# Designing a minibinder against a CopZ zinc binding domain

A phenylalanine on a target loop offers a large, greasy ring amid polar and charged neighbors. It belongs to a bacterial CopZ zinc binding domain-containing protein, approached here with a 70-residue minibinder.

Target sequence: MEKELFKKCNCCGSTWRSIDDFLSDPAIKLIGYQANFVELELGLFLFNHSCGSTMSIEVQTFSHLYDGPFFKKRMTGSPTCQGLCIKRHELGRCPTECECAYVREVMQIIQAWPKKSHVHASG

Starting binder: MRVRRMVAVEKDENGKLKLFLLDEKTKDISSELPEDLIPKVLEILKKVGLEESMIEPGDWFSIPLEIEEN

Backbone model:
Amino acid sequence: MEKELFKKCNCCGSTWRSIDDFLSDPAIKLIGYQANFVELELGLFLFNHSCGSTMSIEVQTFSHLYDGPFFKKRMTGSPTCQGLCIKRHELGRCPTECECAYVREVMQIIQAWPKKSHVHASG
Amino acid sequence: MRVRRMVAVEKDENGKLKLFLLDEKTKDISSELPEDLIPKVLEILKKVGLEESMIEPGDWFSIPLEIEEN
Repeated sequence: MEKELFKKCNCCGSTWRSIDDFLSDPAIKLIGYQANFVELELGLFLFNHSCGSTMSIEVQTFSHLYDGPFFKKRMTGSPTCQGLCIKRHELGRCPTECECAYVREVMQIIQAWPKKSHVHASG
Repeated sequence: MRVRRMVAVEKDENGKLKLFLLDEKTKDISSELPEDLIPKVLEILKKVGLEESMIEPGDWFSIPLEIEEN
């Protein structure tokens, strides 16, 4: 009988069965984003695990979590672009109507994902 | 044979661009690529609106790149 596998930590061997299992785990924290300016879906979200490792997962794994709006024009390098996407640790929302902005909306969803309690959870 | 690989781009503290091959499975850095690929990388970046002068030390991103593998 095969169990579902979403992700495995290669350092400590921890596994997660689904996106919700992963994002709700208090040991997992979104800490960065490595943008791919040619293929936005192949950019990497960087997650820290409590074991001390960092895991990279492609944007396309999570892009379905966001249902729009989407913009067609790439604003990279324009006067209105704040350059957030080349800053590894910048996780904030994009203020510009840019083709890249949906990725940062996905990051907001990830950052707001409900976490399972591991403190004061005796009930 | 030409294959498409993901390549990480970083500007080091001396202002030099470095290129790293990303492991297809883990997405971790696997090896450094030669500097002679930098002009092609800069061409690709310019097409998406990113010029070298916009990249500061410590900045980090990736692009797909076709490379020769034997």

All structures and binding outcomes here are computed, and none has been measured. Each design mutates the best binder so far, called the working design, and is compared with it.

Design 1. If the starting binder is given L50H+P64N, it is expected to bind the target far worse. The binder's loop residue L50 rests against target F37 and T76, and P64, on its third strand, against target V38 and E39. The variant has no reliable pose. Making two nonpolar contacts polar is a plausible cause, though their effects cannot be separated.

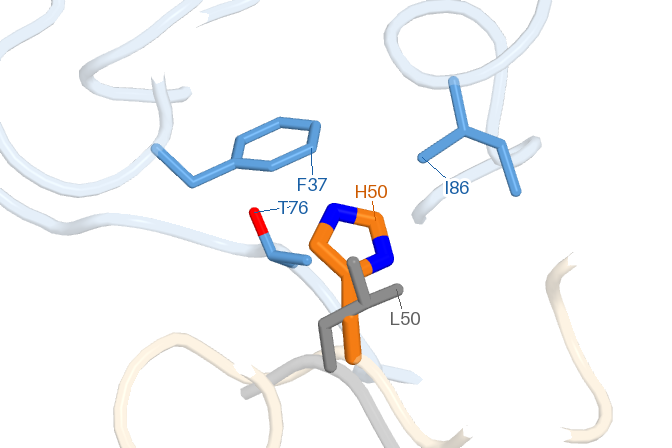
L50H near target F37, T76 and I86, with the old side chain gray, the new one orange and target residues blue. Throughout, dashed lines are the polar contacts of just the one model drawn; only those that persist from model to model count as bonds in the text.

Design 2. The binder bearing W60R is predicted to stick to the target far better than the working design. Like tryptophan, this third-strand arginine lies against target Q34 and R88, and binder S62 gains a hydrogen bond to Q34. Yet a backbone hydrogen bond with target I86 disappears and two positive charges now sit close together, so the contacts do not readily explain the gain. W60R is kept.

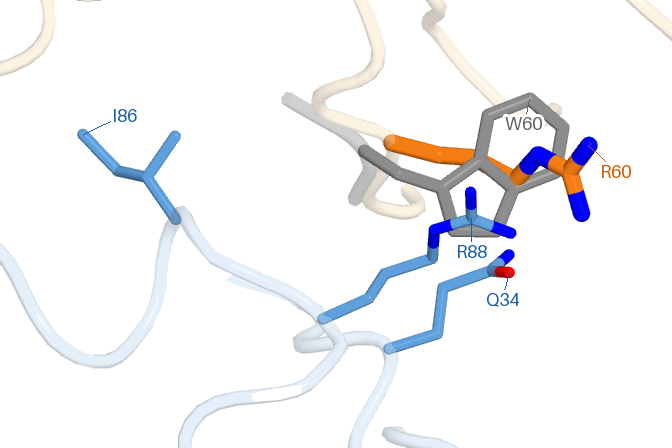
W60R with target Q34, I86 and R88.

Design 3. Following G49N, the target is expected to be bound far worse. This binder loop glycine only grazes target T76 and G77, and the variant cannot be placed with confidence. The loop may need glycine's small size or its unusual backbone freedom.

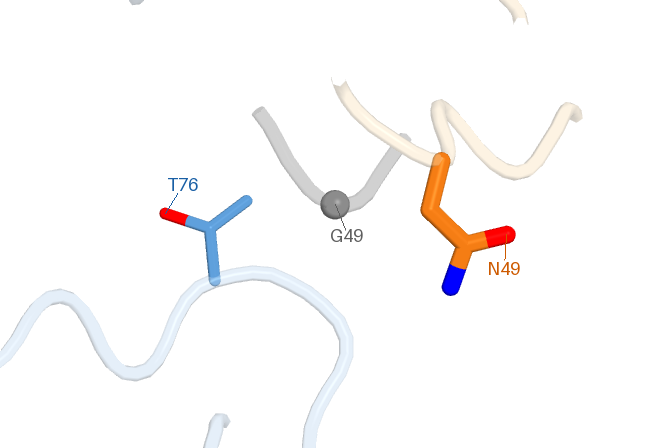
G49N laid onto the earlier design's pose, beside target T76.

Design 4. When F61L is introduced, predicted binding improves. On the third strand, leucine preserves the phenylalanine's contacts with target F37 and I86, while binder I63 loses contact with target V38. The contacts show no obvious gain, but a smaller, branched side chain may fit this hydrophobic patch more comfortably. F61L is carried forward.

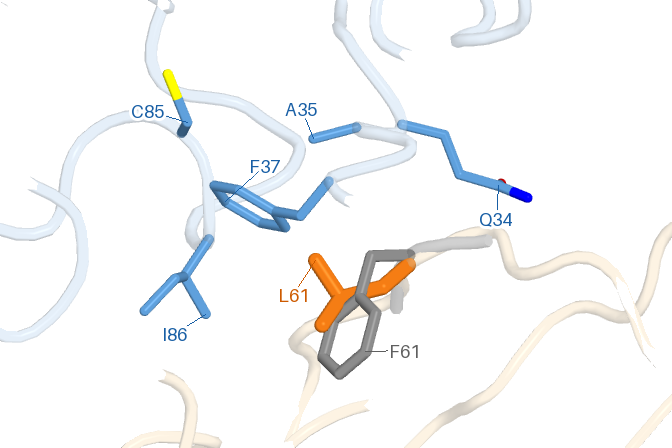
F61L among target Q34, A35, F37, C85 and I86.

Design 5. With G58N+S62N, the binder is predicted to bind worse. Both third-strand positions retain their hydrogen bonds: 58 through its backbone to target R88, and 62 to target Q34 and the backbone of A35. No lost contact accounts for the decline, and either larger side chain could be responsible.

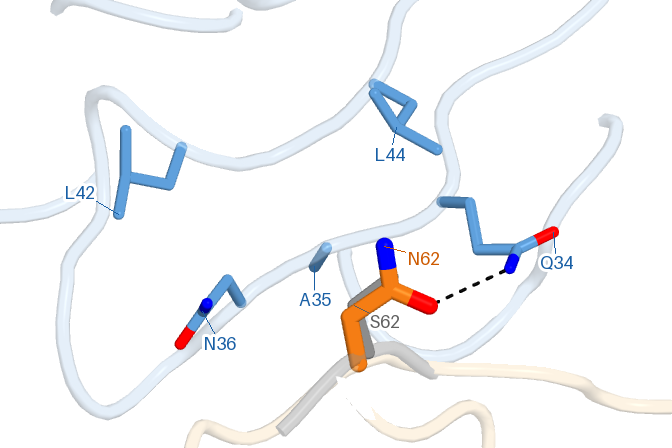
S62N near target Q34, A35, N36, L42 and L44.

Design 6. The binder bearing R60Q is modelled to stick far worse. Glutamine removes the like-charge pairing with target R88, hydrogen bonds to target Q34 and restores the backbone bond with I86. However, binder G58 loses its backbone bond to R88, and binder S62 its contact with target N36. Arginine may help by positioning the surrounding strand, which a glance at charges would miss.

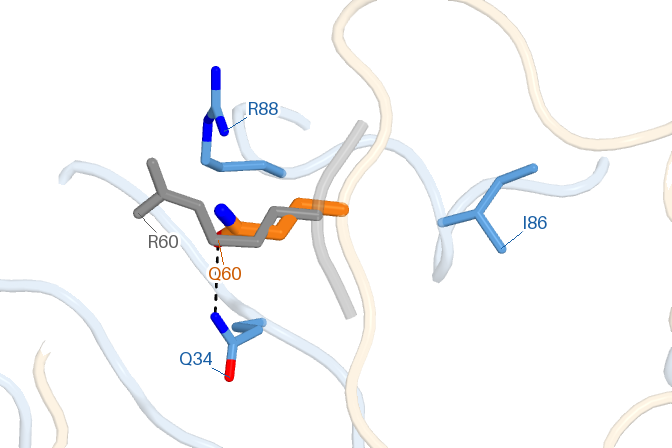
R60Q beside target Q34, I86 and R88.

Design 7. Following R4E, the target is expected to be bound worse. R4, on the binder's first strand, forms a salt bridge with target E39. Glutamate puts a negative charge beside that acid, presumably turning attraction into repulsion.

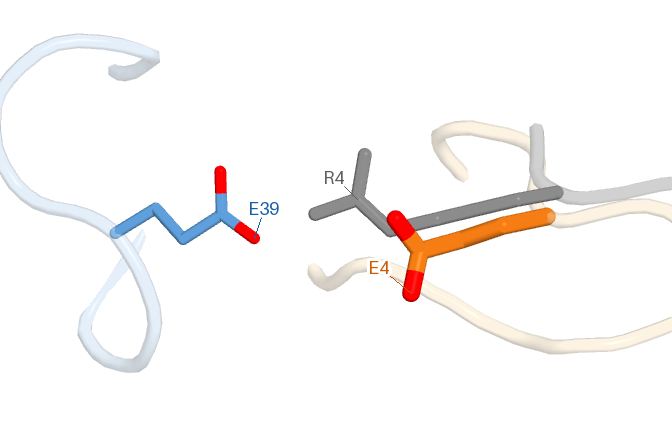
R4E opposite target E39.

Design 8. When R4K is introduced, predicted binding holds about steady. Lysine forms the same salt bridge with target E39, suggesting that positive charge matters more here than arginine's particular shape. The working design retains R4.

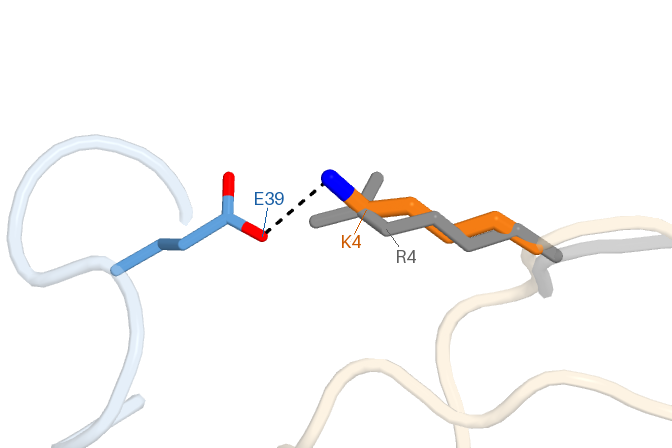
R4K and target E39.

Design 9. If the binder is given R4H+K27E, it is expected to bind far worse. Histidine, usually uncharged, makes no lasting contact in place of the bridge to target E39. In a binder loop, K27 lies along target L44 and bridges to E58; glutamate still touches L44 but faces E58 with a like charge. Losing both bridges probably outweighs a new one between binder D59 and target K87.

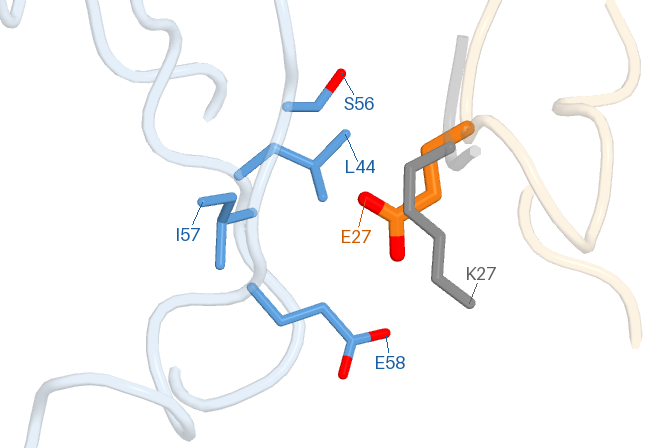
K27E near target L44, S56, I57 and E58.

Design 10. The binder bearing L61A+P64K is predicted to stick far worse, and no dependable pose emerges. Alanine has little side chain to replace leucine's packing against target F37 and I86, while lysine brings a charge to where proline meets target V38. This pair alone cannot show which mutation does the damage.

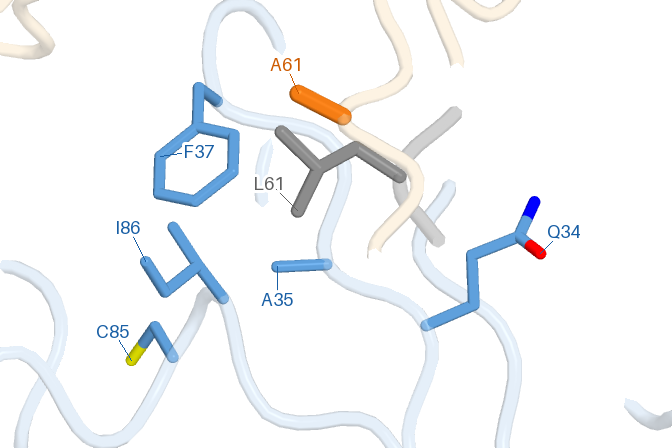
L61A amid target Q34, A35, F37, C85 and I86.

Design 11. Following A8S+D59E, the target is expected to be bound better. On the first strand, A8 hardly reaches target Q34, whereas serine's hydroxyl can hydrogen bond to it. On the third, D59 touches target I86; the longer glutamate lies along K87, forms a salt bridge with R88 and hydrogen bonds to its backbone. Binder T26 and R60 also gain hydrogen bonds, to target K7 and Q34 respectively. Either mutation could contribute, and both join the working design.

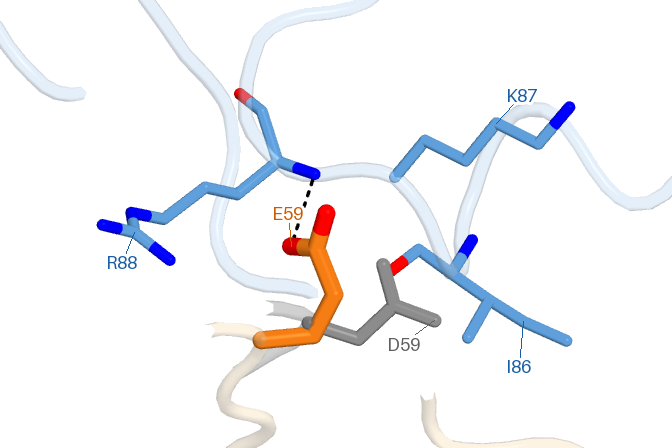
D59E with target I86, K87 and R88.

Design 12. When K27G+L61F is introduced, predicted binding declines. Glycine gives up the salt bridge to target E58 and only brushes L44 and S56. The restored phenylalanine touches target F37 but lacks leucine's contact with I86 and backbone bond to Q34. The result agrees with design 4, although the missing lysine could also explain it.

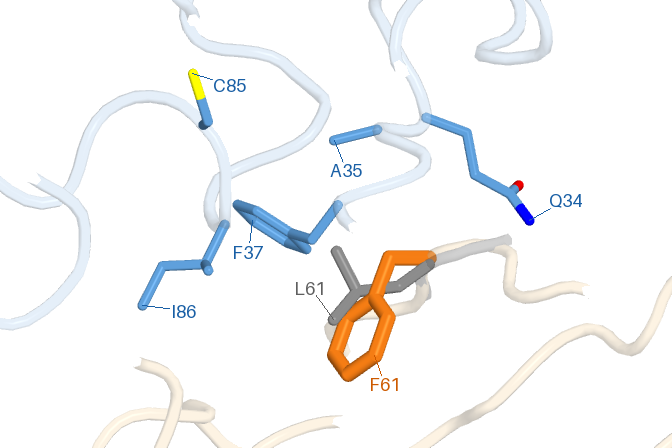
L61F near target Q34, A35, F37, C85 and I86.

Design 13. Given K27Y+E59S, the binder is expected to bind worse. Tyrosine still covers target L44, S56 and E58, but offers E58 a neutral hydrogen bond in place of a salt bridge. The short serine loses the glutamate's bonds to target R88 and just skims I86. Two charge pairs vanish together, so neither can take the blame alone.

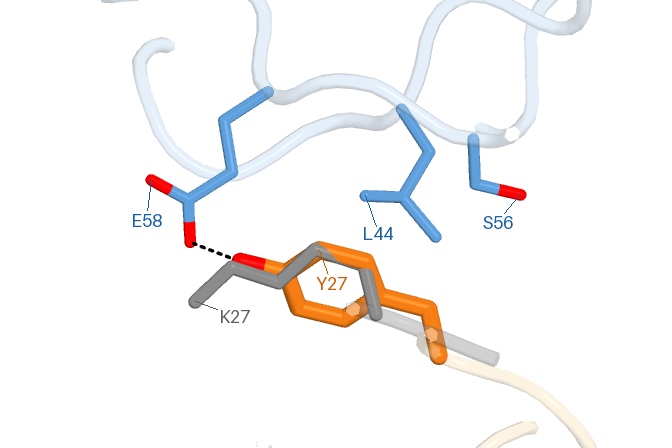
K27Y against target L44, S56 and E58.

Design 14. The binder bearing M1G+I63V is modelled to stick about as well as the working design. Position 1 has no lasting target contact either way, and isoleucine and valine at 63 both scarcely touch target N36. Trimming such peripheral side chains seems to cost little, but the mutations are not kept.

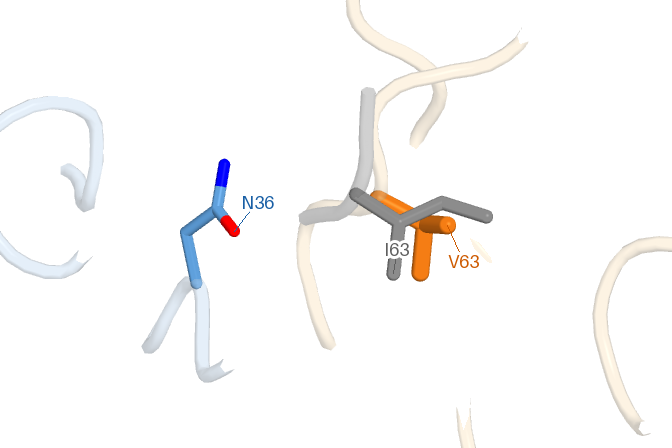
I63V beside target N36.

Design 15. Following E59M, the target is predicted to be bound worse. Methionine is long but uncharged: it settles against target I86, abandoning the K87 contact and both bonds to R88. Binder R60 also loses its hydrogen bond to target Q34. This single mutation suggests that length without an acidic group is insufficient here.

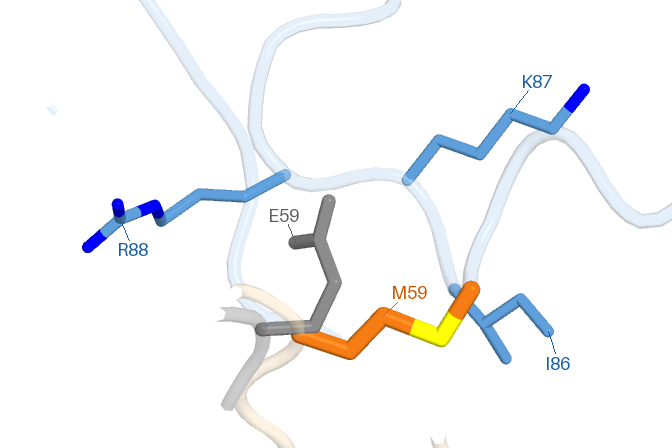
E59M near target I86, K87 and R88.

Design 16. When R4S+K27E is introduced, predicted binding declines. Serine makes no persistent contact where arginine bridged to target E39. Glutamate at 27 keeps the contact with target S56, loses L44 and sets its negative charge near E58. As in design 9, removing both positive charges appears costly.

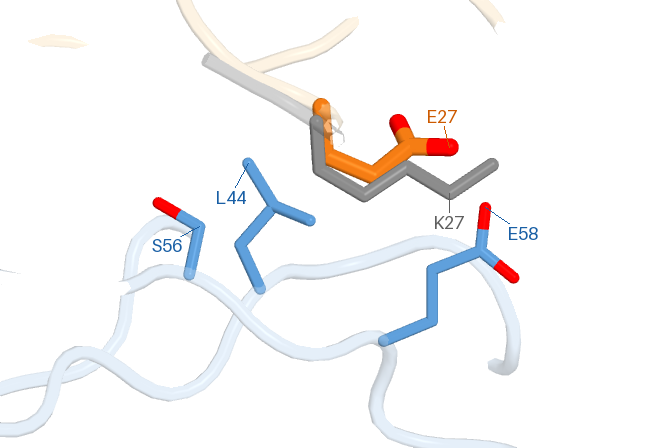
K27E alongside target L44, S56 and E58.

Design 17. If the binder is given P64K, it is expected to bind far worse. Proline rests on target V38, and with lysine there is no trustworthy pose. Proline's compact, rigid ring may both suit the valine and shape the strand. Since this mutation is so damaging alone, design 10 says little about L61A.

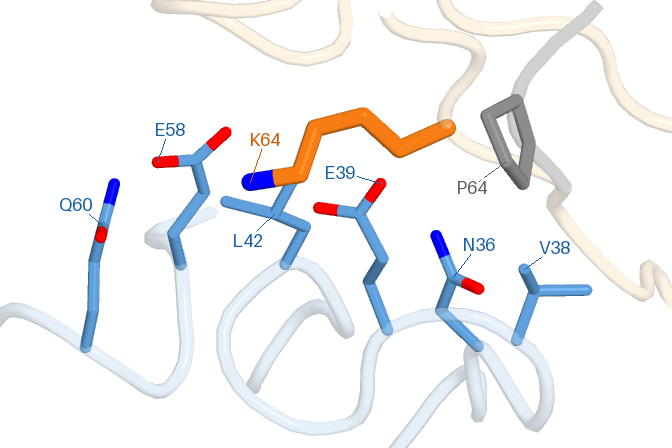
P64K laid onto the earlier design's pose, near target N36, V38, E39, L42, E58 and Q60.

Design 18. The binder bearing V48I is predicted to stick about as well as the working design. In the binder's helix, valine touches target F37 and V38, while isoleucine touches only F37. The extra carbon brings no evident benefit, and V48 stays.

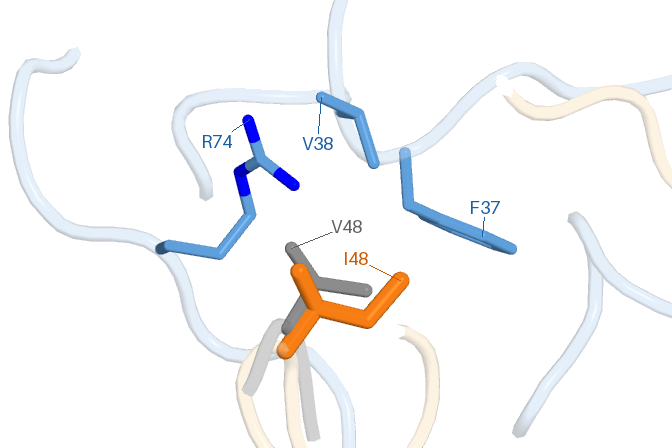
V48I near target F37, V38 and R74.

The best binder overall is design 11, carrying A8S+D59E+W60R+F61L. It has a confidently modelled interface and is predicted to bind far better than the starting binder.

Final binder: MRVRRMVSVEKDENGKLKLFLLDEKTKDISSELPEDLIPKVLEILKKVGLEESMIEPGERLSIPLEIEEN

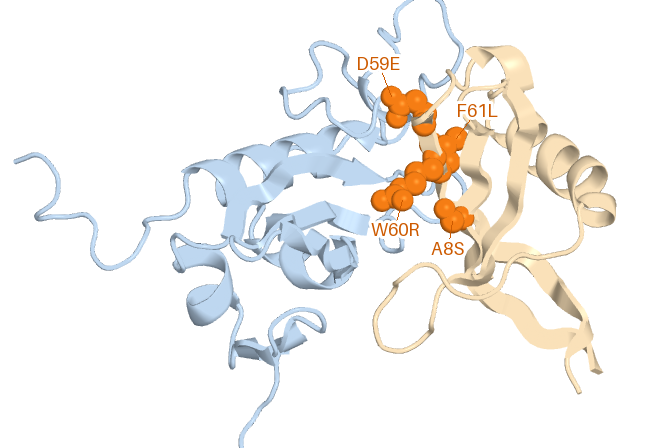
The final complex, with the target pale blue, the binder pale orange and side chains that differ from the start as orange spheres.

For this target, the predictions favor a binder strand running along target Q34 to V38, with binder S62 pairing backbones with A35 and binder S8, R60 and S62 hydrogen bonding to Q34. The hydrophobic patch of target F37, V38 and I86 is met by binder V48, L50, L61 and P64. Leucine is preferred to phenylalanine at 61, while valine or isoleucine serves at 48.

Around that patch, the predictions favor arginine or lysine at binder position 4 for target E39, and glutamate at 59 for target R88. Lysine at 27 appears to suit target E58, though it was never mutated alone. At 60, arginine outperforms tryptophan and glutamine despite the neighboring positive charge. The predictions argue against acids facing E39 or E58, removing the charge at 59, enlarging 58 and 62 together, and replacing G49 or P64, where every substitution tried left the binder without a reliable pose.